# Fitting an antibody Fv to a bacterial acyl carrier protein

A lone cysteine sits in a strand of this bacterial acyl carrier protein, in a site made of serines and isoleucines and bordered by lysines. Our binder is an antibody Fv that reaches this patch with CDR-H3. All structures and binding changes here are computed, and none has been checked by experiment.

Target: MSKKIFKTIELHGSKSGEISLCNLSNPYGIGSSDILSIGVALKKESGIDWKVHIPYENLKDLITALQEIEKNNT

Starting design: VH: QVQLVQSGAEVKKPGSSVKVSCKASGYNFDRFAYSWVRQAPGQGLEWIGGIDLEDDVINYNAKFQGRVTITVDKSTTTAYMELSSLRSEDTAVYFCARLHPFADFTLMAVWGQGTTVTVSS VL: DIQMTQSPSSLSASVGDRVTITCKASQSIGIYLAWYQQKPGKAPKFLIYAADNRYSGVPDRFSGSGSGTDFTLTISSLQPEDFATYFCQQTYDNPPTFGQGTKLEIK

Predicted structure:
């Protein structure tokens, strides 16, 4: 498994919190498809507290849902 | 505050070994990855290898495979790099670095102060 | 191994100048390039990741750009504390490799 960071975003309202967007290669063994990993650190100096893996096949639907959420809440 | 404090300068003879320590301060030592990088006088930076304590992975630059060993002592939150069969071209400053989370041995966010290793007869 | 070649090897500039340092990869590395600053006798300091993302606490005058094989670090208004050597690092493949460095001297 290898990891490549696309982006980090400061976690709003935190002193040093961070959201990380990362590509994982071979996440389930050699030959497994790449996956998006989203990590959250409440304090980045203390490491990632939570992470979730999102198959890229779900990315379009997730983006659509998040855009609707933003429109309705901002 | 995260700090990496390295052991002191070393003078070694060709054919011997050196073991450099890197003491990490702060919490969650075993949630991070650590890399070792060296810099010969007047030259650039060279990655030696690293250890990812979260994923339990060790990776070495093939150039050093067979004569470098990276270990950790979790009880003292200390990483070690041992280089054997020293040659004069191994004369360099050796740095440890803690990686940014999710980095694949690359994004070296916190650095130790460096340890000068001199190999001479 | 992926070779990283920086240009120029050194340059001199005045406070307030805009300076540009380039880095070229021996093969495509996508956006997976980092920049570091190193002052004499000190460890490197992390500046930029994924070609154009500033690390936390890095001043706005530092910016990165590029993709594929050609990358640029720009300092928009040079300050006295920016006297240093700058290194690029490919973060695409193992082993991660660094450029040879660009020494920036203040006139």
């Amino acid at each position: 498994m290898s990891k490549k960071i696309f982006k980090t975003i400061e976690l709003h309202g935190s002193k040093s919190g961070e959201i990380s967007l990362c590509n994982l290669s071979n996440p389930y063994g050699i030959g497994s498809s790449d996956i998006l990993s989203i990590g959250v650190a409440l304090k980045k100096e203390s490491g990632i507290d939570w992470k979730v893996h999102i198959p890229y096949e779900n990315l379009k639907d997730l983006i659509t849902a998040l855009q609707e959420i933003e429109k309705n809440n901002t | 505050q995260v700090q990496l404090v390295q052991s002191g300068a070393e003078v070694k003879k060709p054919g011997s070994s050196v073991k450099v320590s890197c003491k990490a301060s702060g919490y969650n030592f075993d949630r991070f990855a650590y890399s070792w990088v060296r810099q010969a006088p007047g030259q650039g930076l060279e990655w030696i290898g690293g250890i990812d304590l979260e994923d339990d992975v060790i990776n070495y630059n093939a150039k050093f495979q067979g004569r470098v060993t990276i270990t950790v002592d979790k009880s003292t939150t200390t990483a070690y790099m041992e280089l054997s069969s020293l040659r004069s071209e191994d004369t360099a400053v050796y740095f440890c670095a803690r990686l940014h989370p999710f980095a694949d041995f690359t994004l070296m966010a916190v650095w130790g102060q460096g340890t000068t290793v001199t190999v001479s007869s | 191994d992926i070779q990283m070649t920086q240009s120029p090897s050194s340059l001199s500039a005045s406070v307030g100048d805009r300076v540009t340092i380039t880095c070229k990869a021996s093969q495509s590395i996508g956006i997976y390039l980092a920049w570091y600053q190193q002052k004499p006798g000190k460890a490197p300091k992390f500046l930029i990741y994924a070609a154009d993302n500033r690390y936390s606490g890095v001043p706005d005058r530092f910016s990165g750009s590029g993709s594929g094989t050609d990358f640029t670090l720009t300092i928009s208004s040079l300050q006295p504390e920016d006297f240093a050597t700058y290194f690029c690092q490919q973060t695409y493949d193992n082993p991660p490799t660094f450029g040879q460095g660009t020494k920036l001297e203040i006139k």

Numbering runs sequentially along each chain, not by an antibody scheme. Binder residues carry VH or VL, and unprefixed residues are the target's. At the start, VH F102 lies against the cysteine, C22, while CDR-H2 carboxylates pair with K3 and K51. CDR-H1 covers the stretch from E45 to D49, and VL follows the strand from K4 to T8.

## Mutant 1

The swaps are Y to V at VL position 55 and T to Y at VL position 91, where the old residues graze K44 and K4, respectively. If both are applied, binding is predicted to go down, so the starting design stays. The mutant cannot be placed reliably on the target, leaving no contacts to explain the loss.

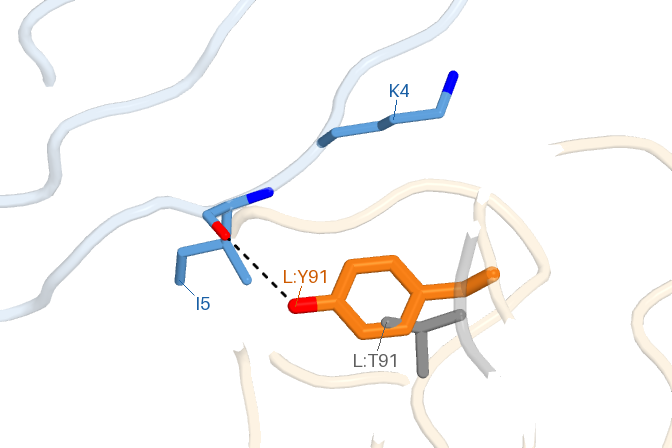
T to Y at VL position 91, with the old side chain gray, the new one orange, and target K4 and I5 blue. These views use one predicted model apiece and draw its polar contacts as dashes; the text goes by what most predictions agree on, which may be fewer bonds.

## Mutant 2

In CDR-L1, the swap is Y to W at VL position 32, where the tyrosine rests against K4. The binder bearing tryptophan is predicted to stick far better than the starting design, and becomes the best design so far.

The indole spans K4, I5 and F6, so the gain probably comes from covering more of the strand's nonpolar surface. Elsewhere, VH P101 meets K44, and VL S56 loses its hydrogen bond to that lysine.

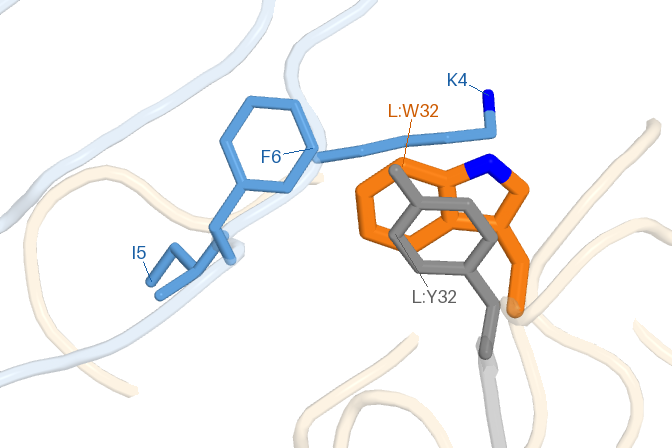
Y to W at VL position 32, beside target K4, I5 and F6.

## Mutant 3

VH takes Y to H at position 27, R to L at 31 and D to Y at 104. The tyrosine brushes E45 and S46, the arginine pairs with D49 and bonds to nearby backbone, and the aspartate hydrogen-bonds to the K3 backbone.

Grafting these onto the best design so far greatly loosens its predicted grip, and they are dropped. No dependable pose emerges. Lost polar contacts are a plausible cause, but no single swap can be blamed.

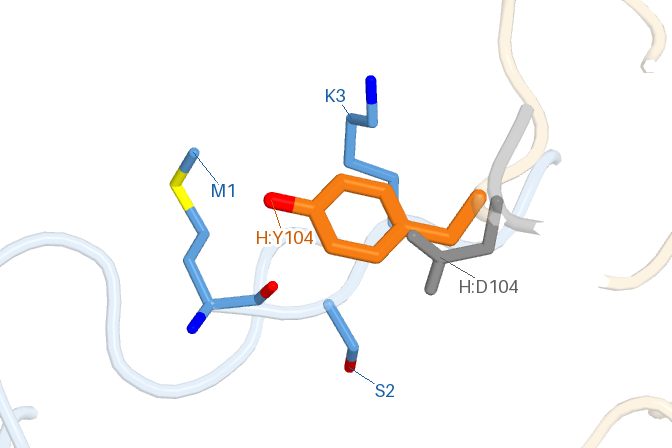
D to Y at VH position 104, laid onto the earlier design's pose near target M1, S2 and K3.

## Mutant 4

CDR-H3 takes L to S at VH position 99 and F to D at VH position 102. The leucine has no lasting contact, while the ring lies among K3, C22, S37, G39, I48 and K51. So, this mutant versus the best design so far: the mutant is predicted to bind tighter, and both swaps carry forward.

VH D102 stays against C22 and I48, hydrogen-bonds to S20 and forms a salt bridge with K51. The patch seems to welcome a polar partner, though VH S99 could contribute through the loop's shape.

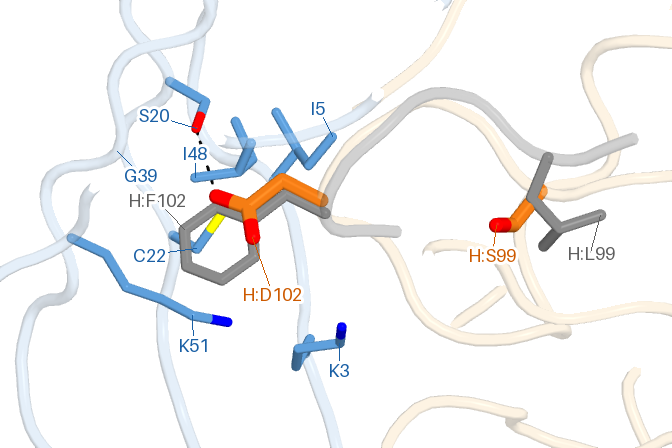
F to D at VH position 102 and L to S at 99, with target S20, C22, I48 and K51.

## Mutant 5

Here D to L at VH position 104 joins Y to L at VL framework position 49 and Y to F at VL position 55. The aspartate holds the K3 backbone and pairs with K4, while the tyrosines hydrogen-bond to T8 and E45, respectively. As for binding, this trio is predicted to hurt it badly, and is discarded.

VH L104 still leans on S2 and K3, VL L49 touches I5, and VL F55 skims K44. Each position has lost its polar bonds, which probably explains the drop.

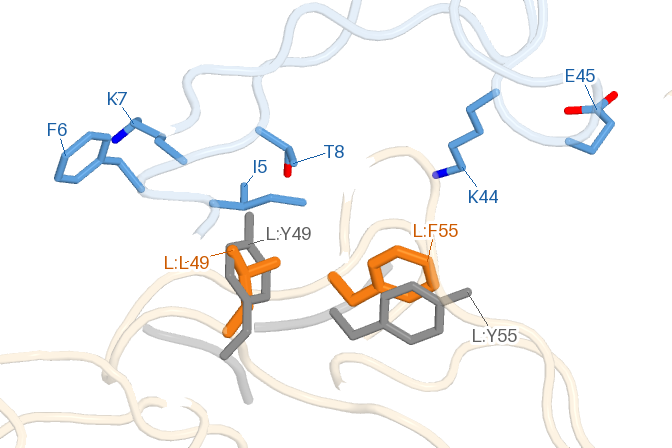
Y to L at VL position 49 and Y to F at 55, with target I5, T8, K44 and E45.

## Mutant 6

The swaps are F to Y at VH position 32, D to E at VH position 52 and Y to E at VL position 92. The phenylalanine lies over E45, S46 and G47, and the others graze K3 and K4, respectively. If these are applied, binding is expected to fall, so none is kept.

VH Y32 trades its packing for hydrogen bonds to the K44 and E45 backbone, and neither glutamate finds a salt bridge. The trade may be poor, but the effects cannot be separated.

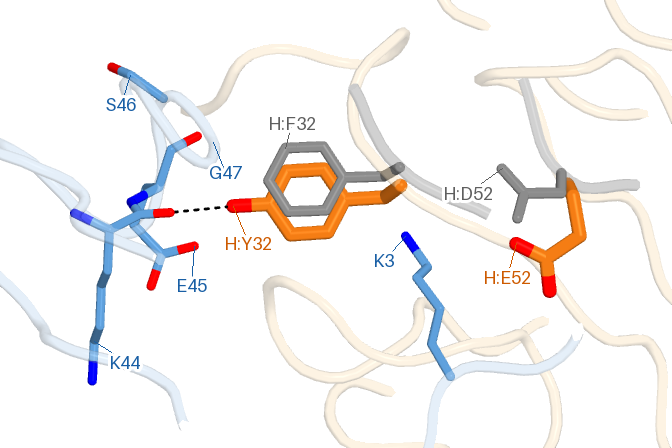
F to Y at VH position 32 and D to E at 52, with target K3 and K44 through G47.

## Mutant 7

In CDR-H2, V to E at VH position 57 replaces a residue with no consistent target contact. The binder bearing it is predicted to stick about as well as the best design so far, which stays. The glutamate only brushes M1, apparently too peripheral to benefit from the lysines.

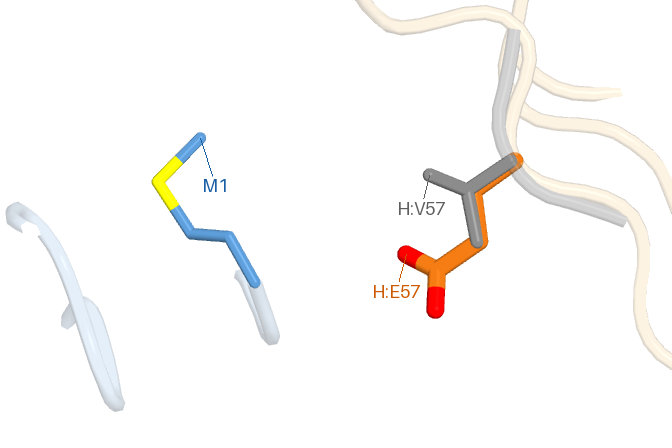
V to E at VH position 57, near target M1.

## Mutant 8

This mutant combines Y to M at VH position 27, N to S at VH position 28 and N to D at VL position 53. VH Y27 grazes E45, VH N28 bonds to the S46 backbone, and VL N53 bonds to K7 and the F6 backbone. Grafting them on loosens the modelled grip, so they are left behind.

The VH replacements keep similar contacts, although neighbouring residues let go of E45. VL D53 pairs with K7 but loses the F6 bond. The new salt bridge may not repay those losses.

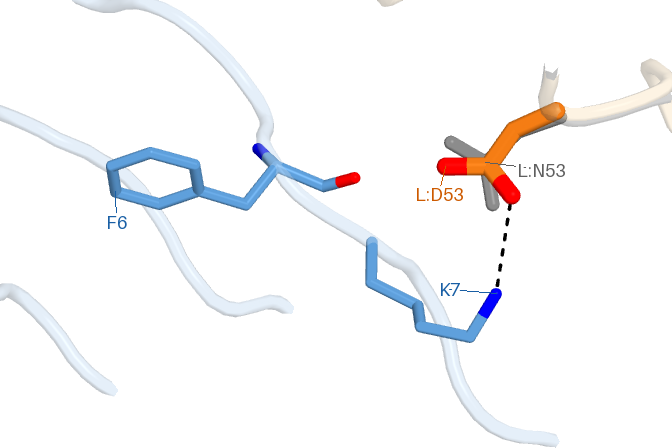
N to D at VL position 53, beside target F6 and K7.

## Mutant 9

In CDR-L2, D to S at VL position 52 removes a charge with no regular partner on the target. So, serine versus aspartate: predicted binding is about the same, and aspartate stays. The serine is equally unengaged, which probably explains the tie, though VL N53 loses its bond to K7.

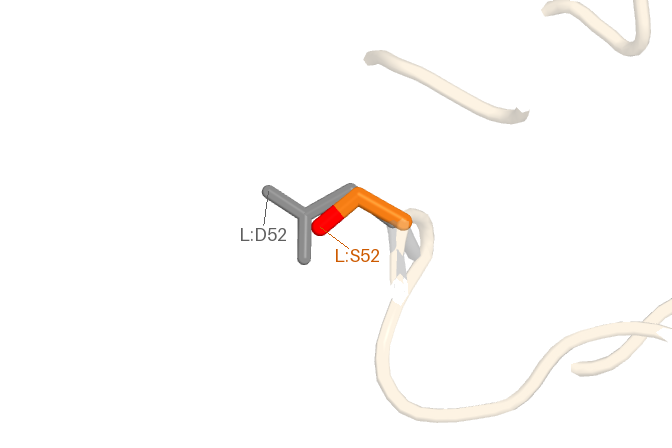
D to S at VL position 52, with no target residue close enough to draw.

## Mutant 10

Let's talk about E to D at VH position 54, which shortens a side chain bridging K3 and K51. It makes little difference to predicted binding and is not adopted. The aspartate pairs only with K3. Perhaps the K51 bridge is dispensable because VH D102 already engages that lysine.

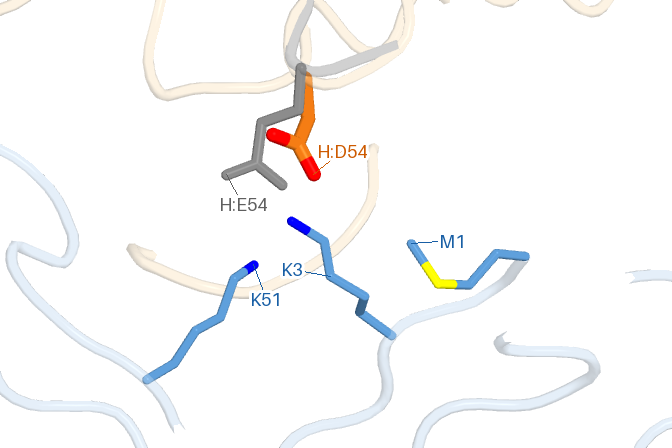
E to D at VH position 54, with target M1, K3 and K51.

## Mutant 11

The swaps are F to H at VH position 32, D to W at VH position 104 and W to V at VL position 32. In that order, the old residues cover E45 through G47, hold K3 and K4, and span K4 through F6. If all are applied, predicted binding drops sharply, and the mutant is set aside.

Its placement is too uncertain to read contacts, though valine is unlikely to cover the strand as tryptophan does.

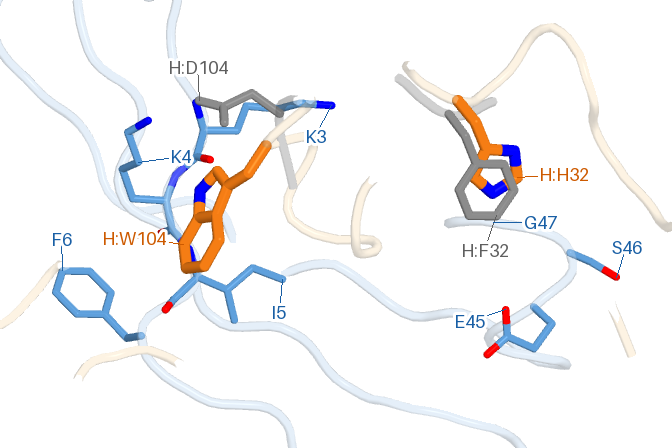
D to W at VH position 104 and F to H at 32, laid onto the earlier design's pose near target K3 through F6 and E45 through G47.

## Mutant 12

VH takes R to K at position 31, D to N at 56 and D to H at 102. VH R31 pairs with D49, VH D56 has no settled contact, and VH D102 bonds to S20 and K51. The binder bearing these is predicted to stick better than the best design so far, and takes its place.

VH K31 preserves the D49 bridge, and VH N56 remains unengaged. VH H102 gives up the K51 salt bridge but hydrogen-bonds to S20 and S37, nestling against I5, C22, I38, I48 and K51. Combining ring packing with polar bonding is a likely advantage, although this swap is not tested alone.

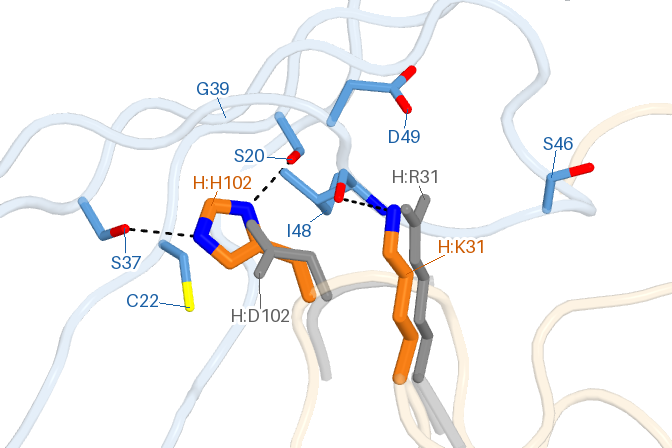
D to H at VH position 102 and R to K at 31, with target S20, C22, S37, I48 and D49.

## Mutant 13

F to M at VH position 32 replaces the ring over E45, S46 and G47. Grafting it on leaves the predicted grip essentially unchanged, and phenylalanine stays. Methionine only skims that stretch and VH K31 loses D49, but new contacts from VH H100 and VH P101 may compensate.

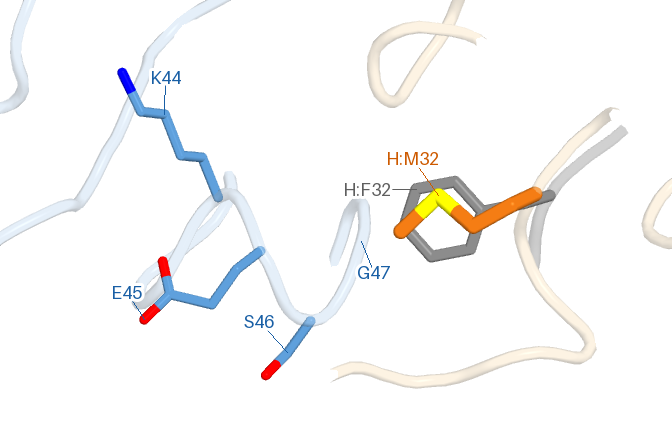
F to M at VH position 32, beside target K44 through G47.

## Mutant 14

In CDR-H3, the swap is H to R at VH position 100, where histidine lightly touches I5, T8 and E18. So, this mutant versus the best design so far: the mutant is predicted to bind far more weakly, and histidine stays. There is no trustworthy pose to explain why, but a long, charged side chain may be hard to accommodate here.

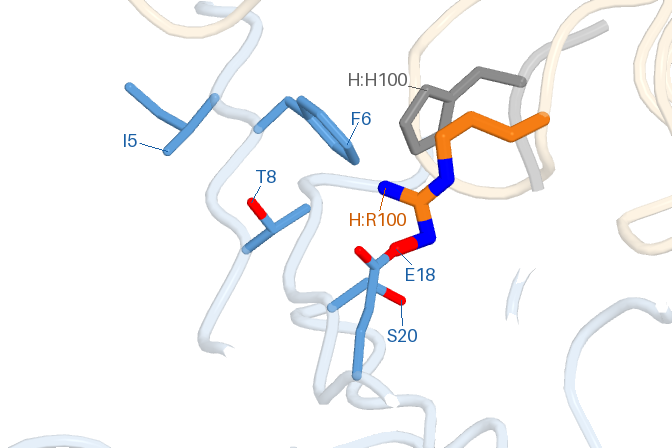
H to R at VH position 100, with target I5, T8 and E18.

## Mutant 15

Let's talk about N to S at VH position 28, D to Y at VH position 104 and N to W at VL position 53. VH N28 grazes S46, VH D104 holds K3 and K4, and VL N53 bonds to F6 and K7. The combination hurts predicted binding severely and is dropped.

The serine gains a bond to the S46 backbone, but the tyrosine merely rests on S2 and K3, and the tryptophan on K7. Bulk seems a poor substitute for hydrogen bonds along this strand.

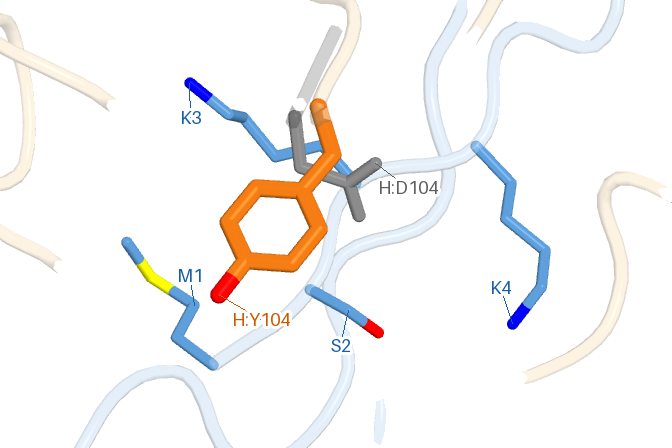
D to Y at VH position 104, beside target M1 through K4.

## Mutant 16

K to Q at VH position 31 replaces a lysine that touches G47, bonds to the I48 backbone and pairs with D49. If it is applied, computed binding stays about flat, so lysine remains. Glutamine keeps only the backbone bond, suggesting that the salt bridge adds little.

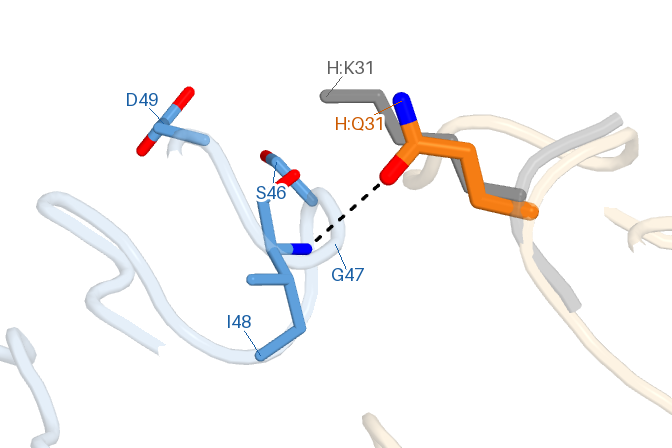
K to Q at VH position 31, with target S46 through D49.

## Mutant 17

VH takes N to D at position 56, H to R at 100 and H to F at 102. The asparagine is unengaged, VH H100 brushes I5, T8 and E18, and VH H102 bonds to S20 and S37. The binder bearing these is predicted to stick far worse than the best design so far, which stands.

VH R100 bonds to T8 and pairs with E18, but sits near the like charge of K44. VH F102 packs without the serine hydrogen bonds. The arginine alone is very costly in mutant 14, so it could account for this loss.

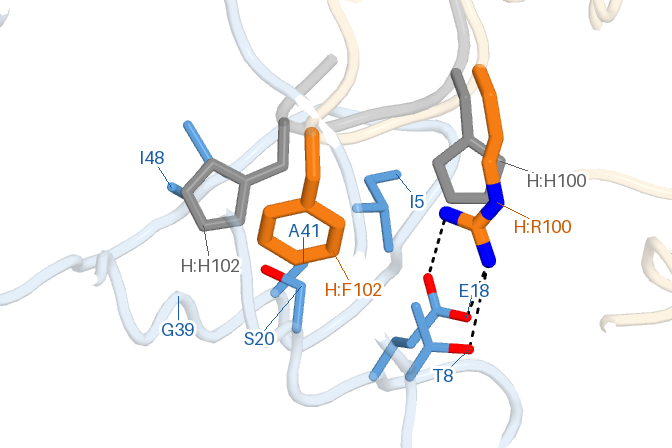
H to F at VH position 102 and H to R at 100, with target I5, T8, E18 and S20.

## What this target wants

The overall best is mutant 12, which has a confidently modelled interface and is predicted to bind far better than the start. It carries VL W32 with VH K31, VH N56, VH S99 and VH H102.

Final design: VH: QVQLVQSGAEVKKPGSSVKVSCKASGYNFDKFAYSWVRQAPGQGLEWIGGIDLEDNVINYNAKFQGRVTITVDKSTTTAYMELSSLRSEDTAVYFCARSHPHADFTLMAVWGQGTTVTVSS VL: DIQMTQSPSSLSASVGDRVTITCKASQSIGIWLAWYQQKPGKAPKFLIYAADNRYSGVPDRFSGSGSGTDFTLTISSLQPEDFATYFCQQTYDNPPTFGQGTKLEIK

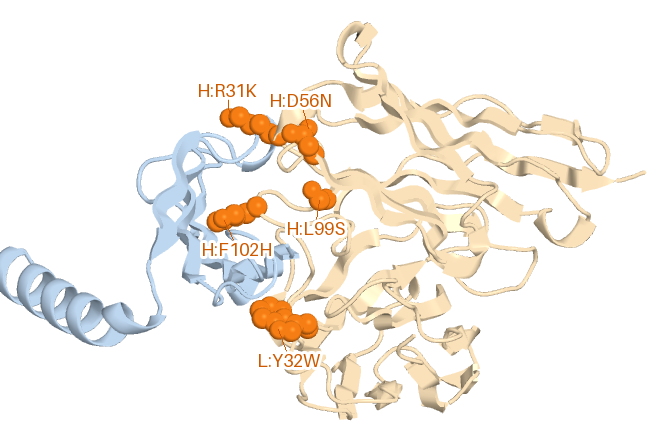
The final complex, with the target pale blue, the binder pale orange and side chains that differ from the start as orange spheres.

The predictions most clearly favor a broad aromatic at VL position 32, covering K4 through F6. At VH position 102 they favor designs with a polar side chain that packs beside C22 and bonds to S20, with histidine also reaching S37.

They also favor keeping the hydrogen bonds along the target's first strand, from VH D104, VL Y49 and VL N53. Every mutant replacing VH D104 fares far worse, though always alongside other swaps. Acidic CDR-H2 residues complement K3 and K51.

The edges look more forgiving. VH position 31 accepts lysine or glutamine, VH position 32 phenylalanine or methionine, and VH position 54 either acid. The predictions argue against arginine at VH position 100, and against trading the strand's polar bonds for hydrophobic bulk.